How can a small protein grip a surface that mixes backbone hydrogen-bonding groups, oily side chains and scattered charges? Each calls for a different partner, and a single fold has to place them all. That is the problem posed by this site on a GP-PDE domain-containing protein from Acholeplasma laidlawii.

Target sequence: MLSTLKLKDTYKIPLLDAYIDICKTYHKEAIIELKPKFSLDQIKFFIEKIEAHDYLDHVIFISFHRENLVQLKSILKICNIQILTDTFDEDIFNFLIKHRFDLSIHHSQVTKDLINLLHKNDIKISTWTVNDKVLMESLAKLGIDYITTDGI

Starting binder, 64 residues: MKTRYVDTFPLDALDDLDLDEEALFRRLRRIAPGVDPDDPNIITREDVRAAVRRARARARAARR

In silico complex, binder last:
């Protein structure tokens, strides 16, 4: 634990703090991606820093690594979690149901049938990365919950 | 059910010193279709700069 405190300037913690502060000021969802597989102690450290903002109910944690998300849920009993995936199958669906996670999937895999299936089960769906306005509008009309974009 | 347009903050590299207030601003200023560009709540470069400066000052104070 002491080594993580000595490294906090190199961990982008000030930038994370600024990101959450600005999201809170402007009432925006804060989306935090756990990119590598983290240890439990590292996840506890990130949670401590994020909780300090008193904004957790508007934070969404995402990761391609299921282990990160299960560990987050074990610590933060109530939190918004999405699994990042390139494809959708029965294994992913069963995992979403088991853990009550939401889905974040590549836009090429999004269909109305997928959105309807997930919404019927009270699961939200996000998609990425969409920069084309026509595609954004068509996905919104289908009922997608979140669109990750690089800009207009 | 209104679609929300979002950006992400990556927790990955220990040595990502190139992610600075300008990169953070570019991530945060991404706007949804139909957002009024004259909206007084549009995030400005100065807002991001100030937030980063405050966060860095807090981090330095904590090391004292």
């Amino acid at each position: 634990m002491l080594s993580t405190l000595k490294l906090k300037d190199t961990y982008k913690i000030p930038l994370l703090d600024a990101y959450i502060d600005i999201c809170k000021t402007y009432h925006k969802e804060a989306i935090i991606e756990l990119k590598p597989k983290f240890s439990l102690d590292q996840i506890k450290f990130f949670i401590e820093k994020i909780e300090a903002h008193d904004y957790l109910d508007h934070v969404i944690f995402i990761s391609f690594h299921r282990e990160n998300l299960v560990q987050l849920k074990s610590i933060l009993k109530i939190c918004n979690i999405q699994i990042l995936t390139d494809t959708f199958d029965e294994d992913i669906f069963n995992f979403l149901i088991k853990h009550r996670f939401d889905l974040s999937i590549h836009h090429s895999q999004v269909t109305k049938d997928l959105i309807n299936l997930l919404h019927k089960n009270d699961i939200k769906i996000s998609t990425w990365t969409v920069n084309d306005k026509v595609l954004m509008e068509s996905l919104a009309k289908l009922g997608i919950d979140y669109i990750t974009t690089d800009g207009i | 059910m209104k679609t929300r347009y979002v950006d992400t903050f990556p927790l990955d590299a220990l040595d990502d010193l190139d992610l600075d207030e300008e990169a953070l601003f570019r991530r945060l200023r991404r706007i949804a279709p139909g957002v009024d560009p004259d909206d007084p709540n549009i995030i400005t470069r100065e807002d991001v700069r100030a937030a980063v400066r405050r966060a860095r000052a807090r981090a330095r104070a904590a090391r004292r």

All structures and outcomes here come from computation, with nothing measured at the bench.

The binder lays two short strands against the target's strands, and its two helices reach over neighbouring surface. Each trial alters the template, meaning the best design so far, initially the starting binder. The changed residues are always the binder's, and the partners they touch are the target's.

## Trial 1

Arg30 forms a salt bridge with Asp150, bonds to its backbone and touches Gly151. Val48 rests on Ile22, and Ala55 on Pro14. What do Arg30His, Val48Leu and Ala55Met do?

Prediction: Computed binding goes down, and the variant has no reliable placement. Histidine is shorter than arginine and mostly neutral, so a lost salt bridge may contribute.

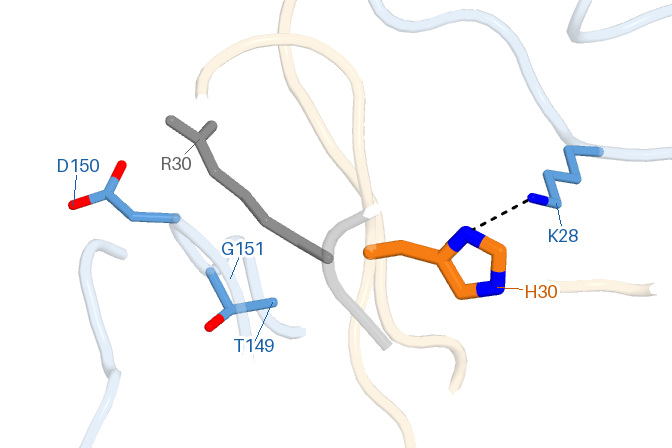
Arg30His near Asp150 and Gly151, with the old side chain gray, the new one orange and target residues blue. These views use one predicted model apiece and draw its polar contacts as dashes; the text follows the consensus of the predictions, so the two can differ.

## Trial 2

Phe9, on the second strand, lies against Leu15, Leu16 and Tyr19 while its backbone pairs with Ile31 and Glu33. Ile43 touches Ile22, Tyr26 and Lys28, and Arg30 pairs with Asp150. How do Phe9Lys, Arg30Lys and Ile43Ser fare?

Prediction: The variant ranks worse, and its position is uncertain. Lysine preserves the charge at 30, but the other changes put polar groups against oily surfaces, a plausible cost.

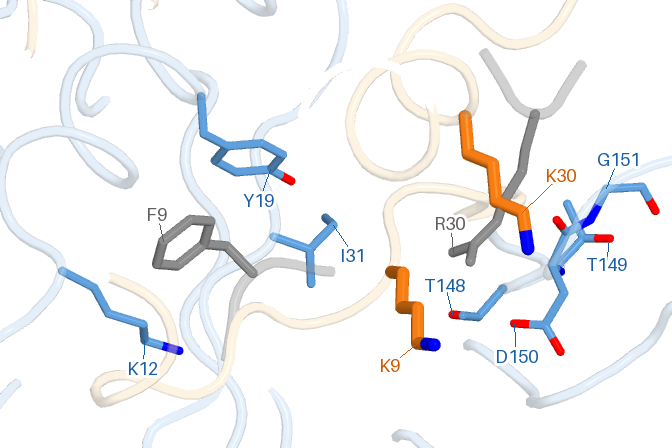
Phe9Lys and Arg30Lys, overlaid on the template's pose, with Tyr19, Ile31 and Asp150.

## Trial 3

Val6, on the first strand, touches Ile31 and Thr148 and pairs through its backbone with Ile147 and Thr149. Helical Val52 meets Leu15 and Ala18, and Arg30 still faces Asp150. What follows from Val6Phe, Arg30Glu and Val52Ala?

Prediction: The modelled interaction gets weaker, with no dependable pose. Glutamate could repel Asp150, and phenylalanine could crowd the paired strands.

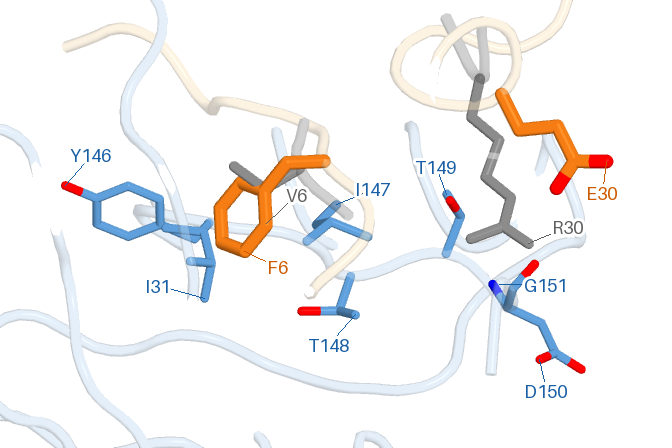
Val6Phe and Arg30Glu near Ile31, Thr148 and Asp150.

## Trial 4

Loop residue Asp12 touches Lys35, Leu28 in the first helix lies on Tyr19 and Ile22, and Arg58 in the second pairs with Asp21. Where do Asp12Pro, Leu28Met and Arg58Tyr lead?

Prediction: They are predicted to be harmful, and the docking is unresolved. Removing charges that complement Lys35 and Asp21 is one possible reason.

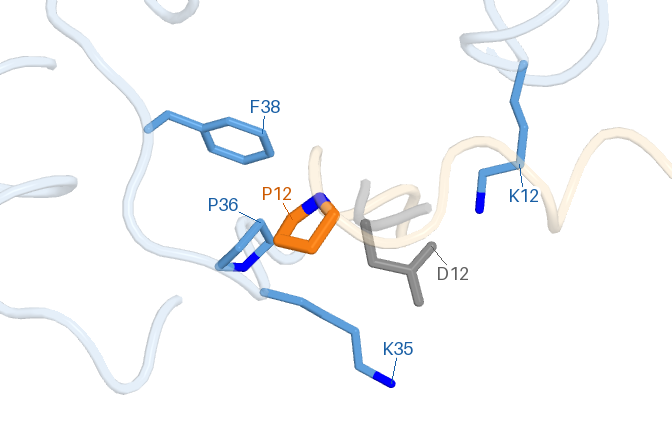
Asp12Pro, overlaid on the template's pose, near Lys35, Pro36 and Phe38.

## Trial 5

Among the loop residues, Asp7 hydrogen-bonds to Tyr19, Ala13 grazes Thr10, and Leu17 has no lasting partner. What comes of Asp7Lys, Ala13Gly and Leu17Asp?

Prediction: Computed binding goes up, and all three changes enter the template. Lys7 only brushes its neighbours, including Asp150, and Gly13 skims Ile13 and Phe38. The binder's new Asp17 meets Lys12 and Pro14. Its unchanged Leu14 gains contact with Ile13, Phe38 and Gln42, while Arg30 loses its packing and its hydrogen bond to the target's backbone. Glycine's flexibility may let the loop settle closer, though no change is tested alone.

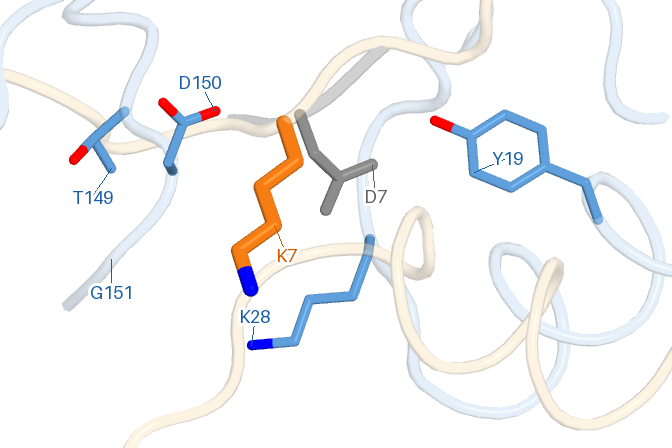
Asp7Lys near Tyr19, Thr149 and Asp150.

## Trial 6

Asp16 now hydrogen-bonds to the backbone of Lys12, Leu15 and Leu16. Leu28 covers Tyr19 and Ile22, and Arg54 pairs with Asp21. How does the binder respond to Asp16Glu, Leu28Lys and Arg54Lys?

Prediction: Computed binding falls sharply, and no trustworthy complex emerges. Glutamate may be too long for aspartate's backbone bonds, and Lys28 in the binder brings charge to a hydrophobic contact.

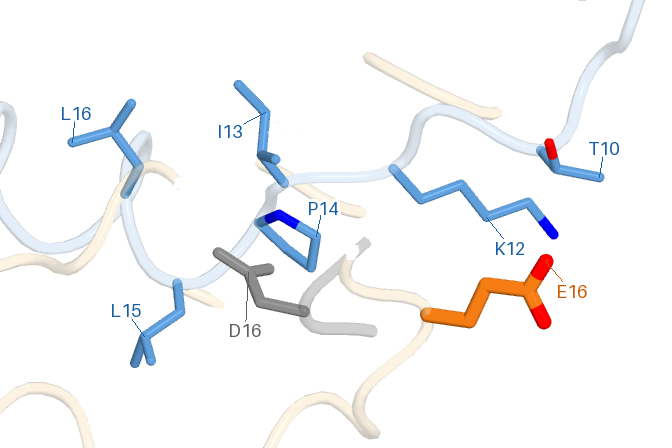
Asp16Glu, overlaid on the template's pose, beside Lys12, Leu15 and Leu16.

## Trial 7

Lys7 lightly touches Tyr19 and the stretch around Asp150, Glu46 has no regular partner, and Val48 sits on Ile22. What is the effect of Lys7Gly, Glu46Ala and Val48Leu?

Prediction: This combination ranks worse. Gly7 bonds through its backbone to Tyr19, Ala46 remains unengaged, and Leu48 only skims Ile22. The binder's Leu11, Leu14 and Asp16 each lose a contact, suggesting that the loop region sits less snugly.

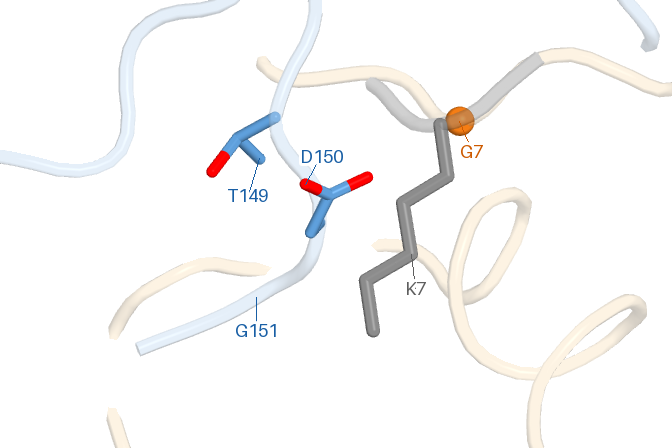
Lys7Gly beside Thr149, Asp150 and Gly151.

## Trial 8

Gly13 skims Ile13 and Phe38, Asp17 touches Lys12 and Pro14, and helical Ala51 nestles against Ala18, Asp21 and Ile22. What happens with Gly13Leu, Asp17Asn and Ala51Arg?

Prediction: The modelled interaction gets much weaker. Leu13 reaches Phe38, but Asn17 only grazes Lys12 and Arg51 has no stable partner. The binder's Leu14 loses Ile13 and Phe38. Arginine may not fit alanine's space, and leucine may disturb the loop.

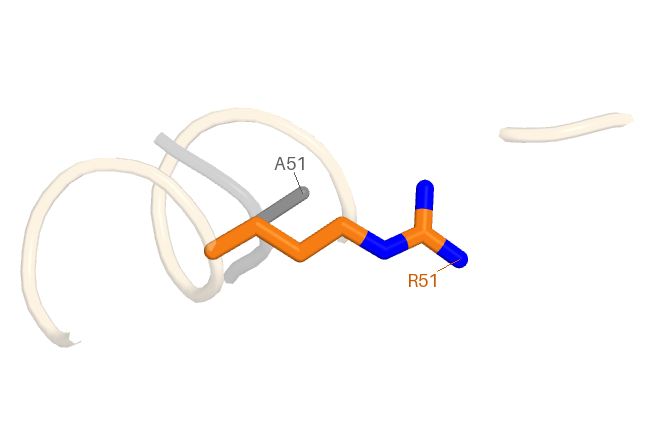
Ala51Arg, with the template laid onto the new pose and no target residue close enough to draw.

## Trial 9

Phe9 covers Leu15, Leu16 and Tyr19, while Leu11 on the same strand contacts Leu16, Ile32, Phe38 and Phe46. Ala62 just reaches Lys49. How do Phe9Ser, Leu11Met and Ala62Leu rank?

Prediction: Far worse, and the binder cannot be placed reliably. Methionine stays hydrophobic, so losing the large ring to serine seems the likelier cause.

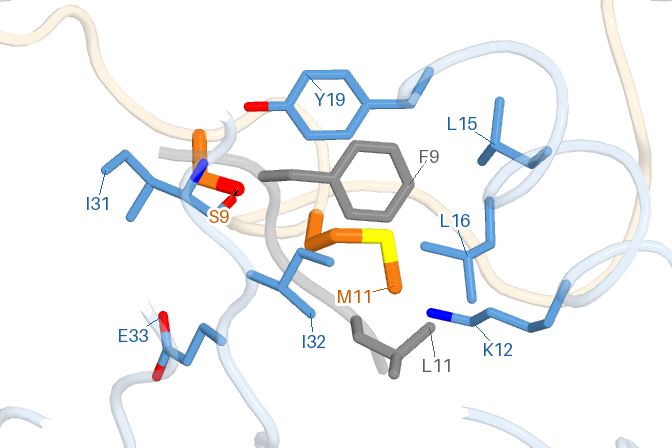
Leu11Met and Phe9Ser near Leu15, Leu16, Tyr19 and Ile32.

## Trial 10

Leu14 fits among Tyr11, Ile13, Phe38, Gln42, Phe45 and Phe46, sharing part of that surface with Leu11. Leu28 lies on Tyr19 and Ile22. What do Leu11Arg, Leu14Tyr and Leu28Gln bring?

Prediction: They are predicted to diminish binding greatly, leaving the arrangement in doubt. Each adds a charged or polar group where leucine meets largely nonpolar surface, probably at the cost of shedding water.

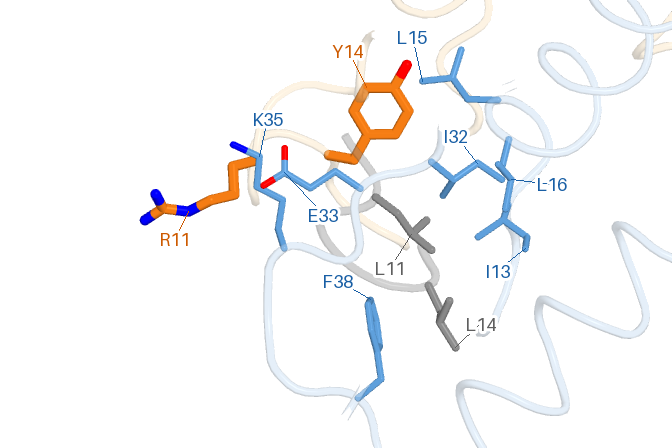
Leu11Arg and Leu14Tyr, overlaid on the template's pose, near Ile13, Ile32 and Phe38.

## Trial 11

Tyr5, on the first strand, lies against Met136 and Ile147. Val48 touches Ile22, and Val52 now only brushes Ala18. How does the site take Tyr5Trp, Val48Tyr and Val52Tyr?

Prediction: Computed binding drops steeply, with no convincing pose. All three side chains grow, so crowding is a reasonable guess.

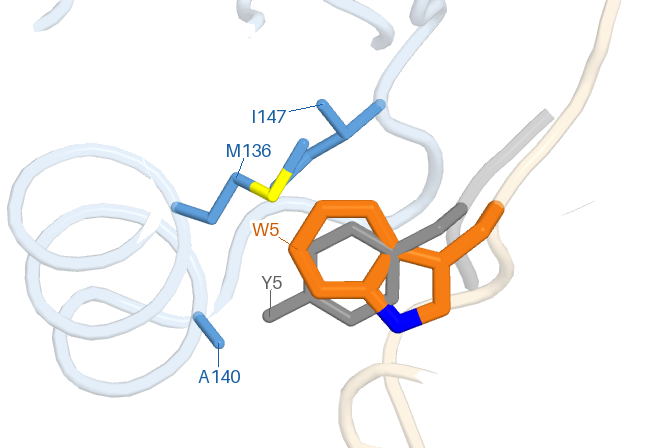
Tyr5Trp near Met136, Ala140 and Ile147.

## Trial 12

Leu14 occupies the patch around Phe38 and Phe46, Ile43 touches Ile22 and Tyr26, and Ala51 sits close to Ala18 and Ile22. What about Leu14Tyr, Ile43Leu and Ala51Val?

Prediction: The variant ranks much worse, and its docking is unclear. Tyr14 and a larger residue at 51 each recur from earlier losses, hinting at limited room without isolating either.

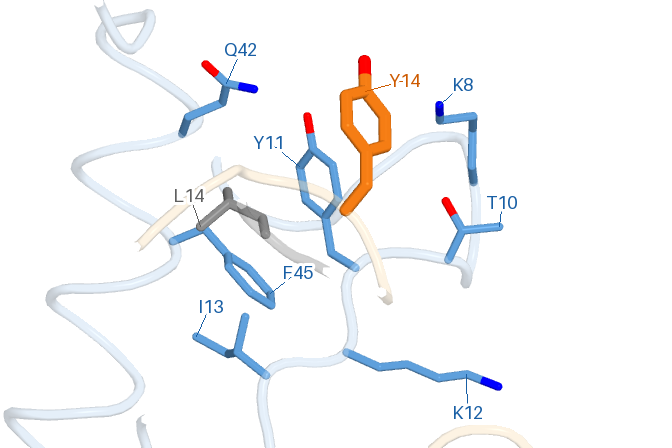
Leu14Tyr, overlaid on the template's pose, near Tyr11, Ile13, Gln42 and Phe45.

## Trial 13

Leu11 contacts Leu16, Ile32, Phe38 and Phe46, loop residue Ala32 has no consistent partner, and Arg58 bridges Asp17 and Asp21. What results from Leu11Lys, Ala32Leu and Arg58Phe?

Prediction: The set is predicted to be very harmful, and no firm pose results. It puts a charge on an oily patch and removes one from an acidic patch, and both probably cost something.

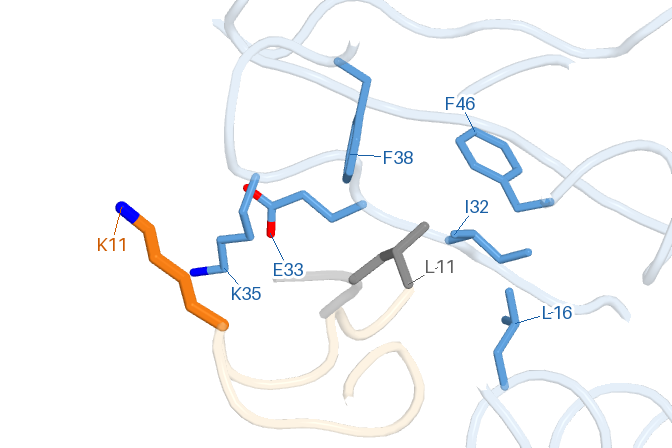
Leu11Lys, overlaid on the template's pose, among Leu16, Ile32, Phe38 and Phe46.

## Trial 14

Tyr5 rests on Met136 and Ile147, loop residue Gly34 makes no lasting contact, and Val48 meets Ile22. Which way do Tyr5Val, Gly34Asn and Val48Leu move the design?

Prediction: They are predicted to boost binding greatly, and the template takes all three. Val5 touches Thr149, Asn34 grazes Ile152, and Leu48 keeps Ile22. The binder's Lys7, Phe9 and Arg27 gain Thr149, Ile32 and Leu15 respectively, while its Asp16 and Asp17 each give up a contact. Valine favors strands and may improve the pairing. Leu48 also appears in trials 1 and 7, so it is no guarantee of a gain.

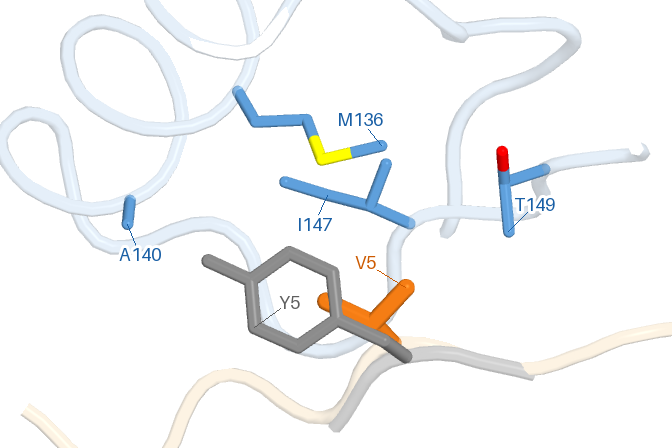
Tyr5Val near Met136, Ile147 and Thr149.

## Trial 15

Val5 and Lys7 both touch Thr149, and Asn34 brushes Ile152. What happens when Val5Tyr, Lys7Asp and Asn34Gly restore the starting residues?

Prediction: The modelled interaction becomes far weaker, and the pose is uncertain. Leu48 remains, so it cannot sustain the gain without these residues. Asp7 may also be unwelcome near the target's Asp150.

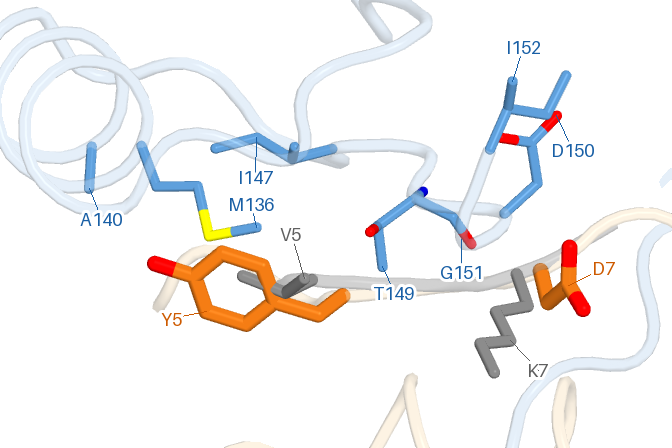
Lys7Asp and Val5Tyr near Ile147, Thr149 and Asp150.

## Trial 16

Phe9 now touches Ile32 as well as Leu15, Leu16 and Tyr19, and still pairs with Ile31 and Glu33. Val5 meets Thr149, and Asn34 skims Ile152. How do Val5Tyr, Phe9Pro and Asn34Gly compare?

Prediction: Computed binding goes down a long way, with no settled placement. Proline lacks both the aromatic ring and the backbone NH used in strand pairing, but the two reversions shared with trial 15 might suffice.

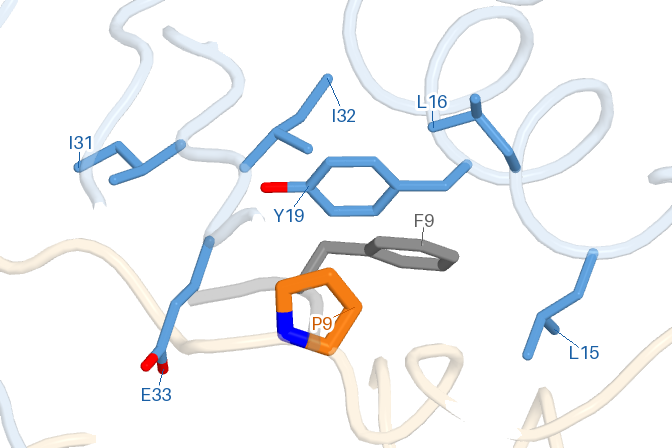
Phe9Pro, overlaid on the template's pose, near Leu16, Tyr19, Ile31 and Glu33.

## Trial 17

Phe9 keeps those same partners, Leu28 lies on Leu15, Ala18 and Tyr19, and Ile43 touches Ile22 and Tyr26. What do Phe9Tyr, Leu28Phe and Ile43Val do?

Prediction: The variant ranks far worse. Tyr9 retains the strand pairing and adds a hydrogen bond to Leu16's backbone, but loses Ile32. Phe28 and Val43 keep their partners. The binder's Lys7 gains a bond to Tyr19, while its Asp16 loses one to Leu15. Burying a hydroxyl may be costly, but these modest shifts do not explain so large a drop.

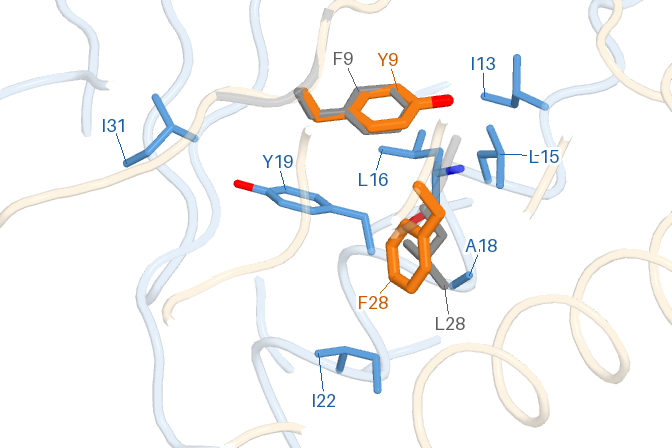
Phe9Tyr and Leu28Phe near Leu15, Leu16, Ala18 and Tyr19.

## What the target wants

The best design comes from trial 14 and carries Tyr5Val, Asp7Lys, Ala13Gly, Leu17Asp, Gly34Asn and Val48Leu. It ranks far better than the start, and its interface is predicted with confidence.

Final sequence: MKTRVVKTFPLDGLDDDDLDEEALFRRLRRIAPNVDPDDPNIITREDLRAAVRRARARARAARR

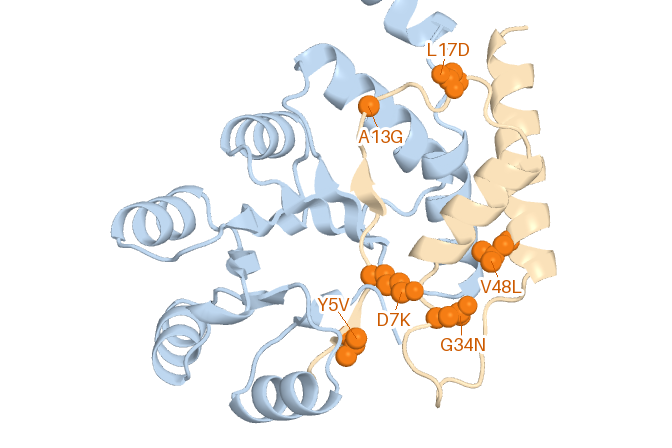
The final complex, with the target pale blue, the binder pale orange and the changed side chains as orange spheres.

The predictions favor a binder anchored by strand pairing: its Arg4 and Val6 along the target's Asp145 to Thr149, and its Phe9 and Leu11 along Ile31 to Lys35. They favor hydrophobic side chains of the right size, with Phe9 against the target's Leu15, Leu16 and Tyr19, Leu11 and Leu14 against Phe38 and Phe46, Leu28 against Tyr19, and Ile43 and Leu48 against Ile22. Compact residues seem to suit binder positions 5, 13 and 51.

Polar contacts complete the modelled fit. The binder's Asp16 bonds to the target's backbone, its Arg54 and Arg58 face the acidic patch around Asp21, and its Arg4 and Asp39 pair with Glu29 and Lys28.

Since changes always come in groups, the case for any single position is an inference. Overall, the predictions disfavor charged or polar groups at binder positions 9, 11, 14 and 28, extra bulk at 5, 6 and 51, and loss of the positive charge at 58.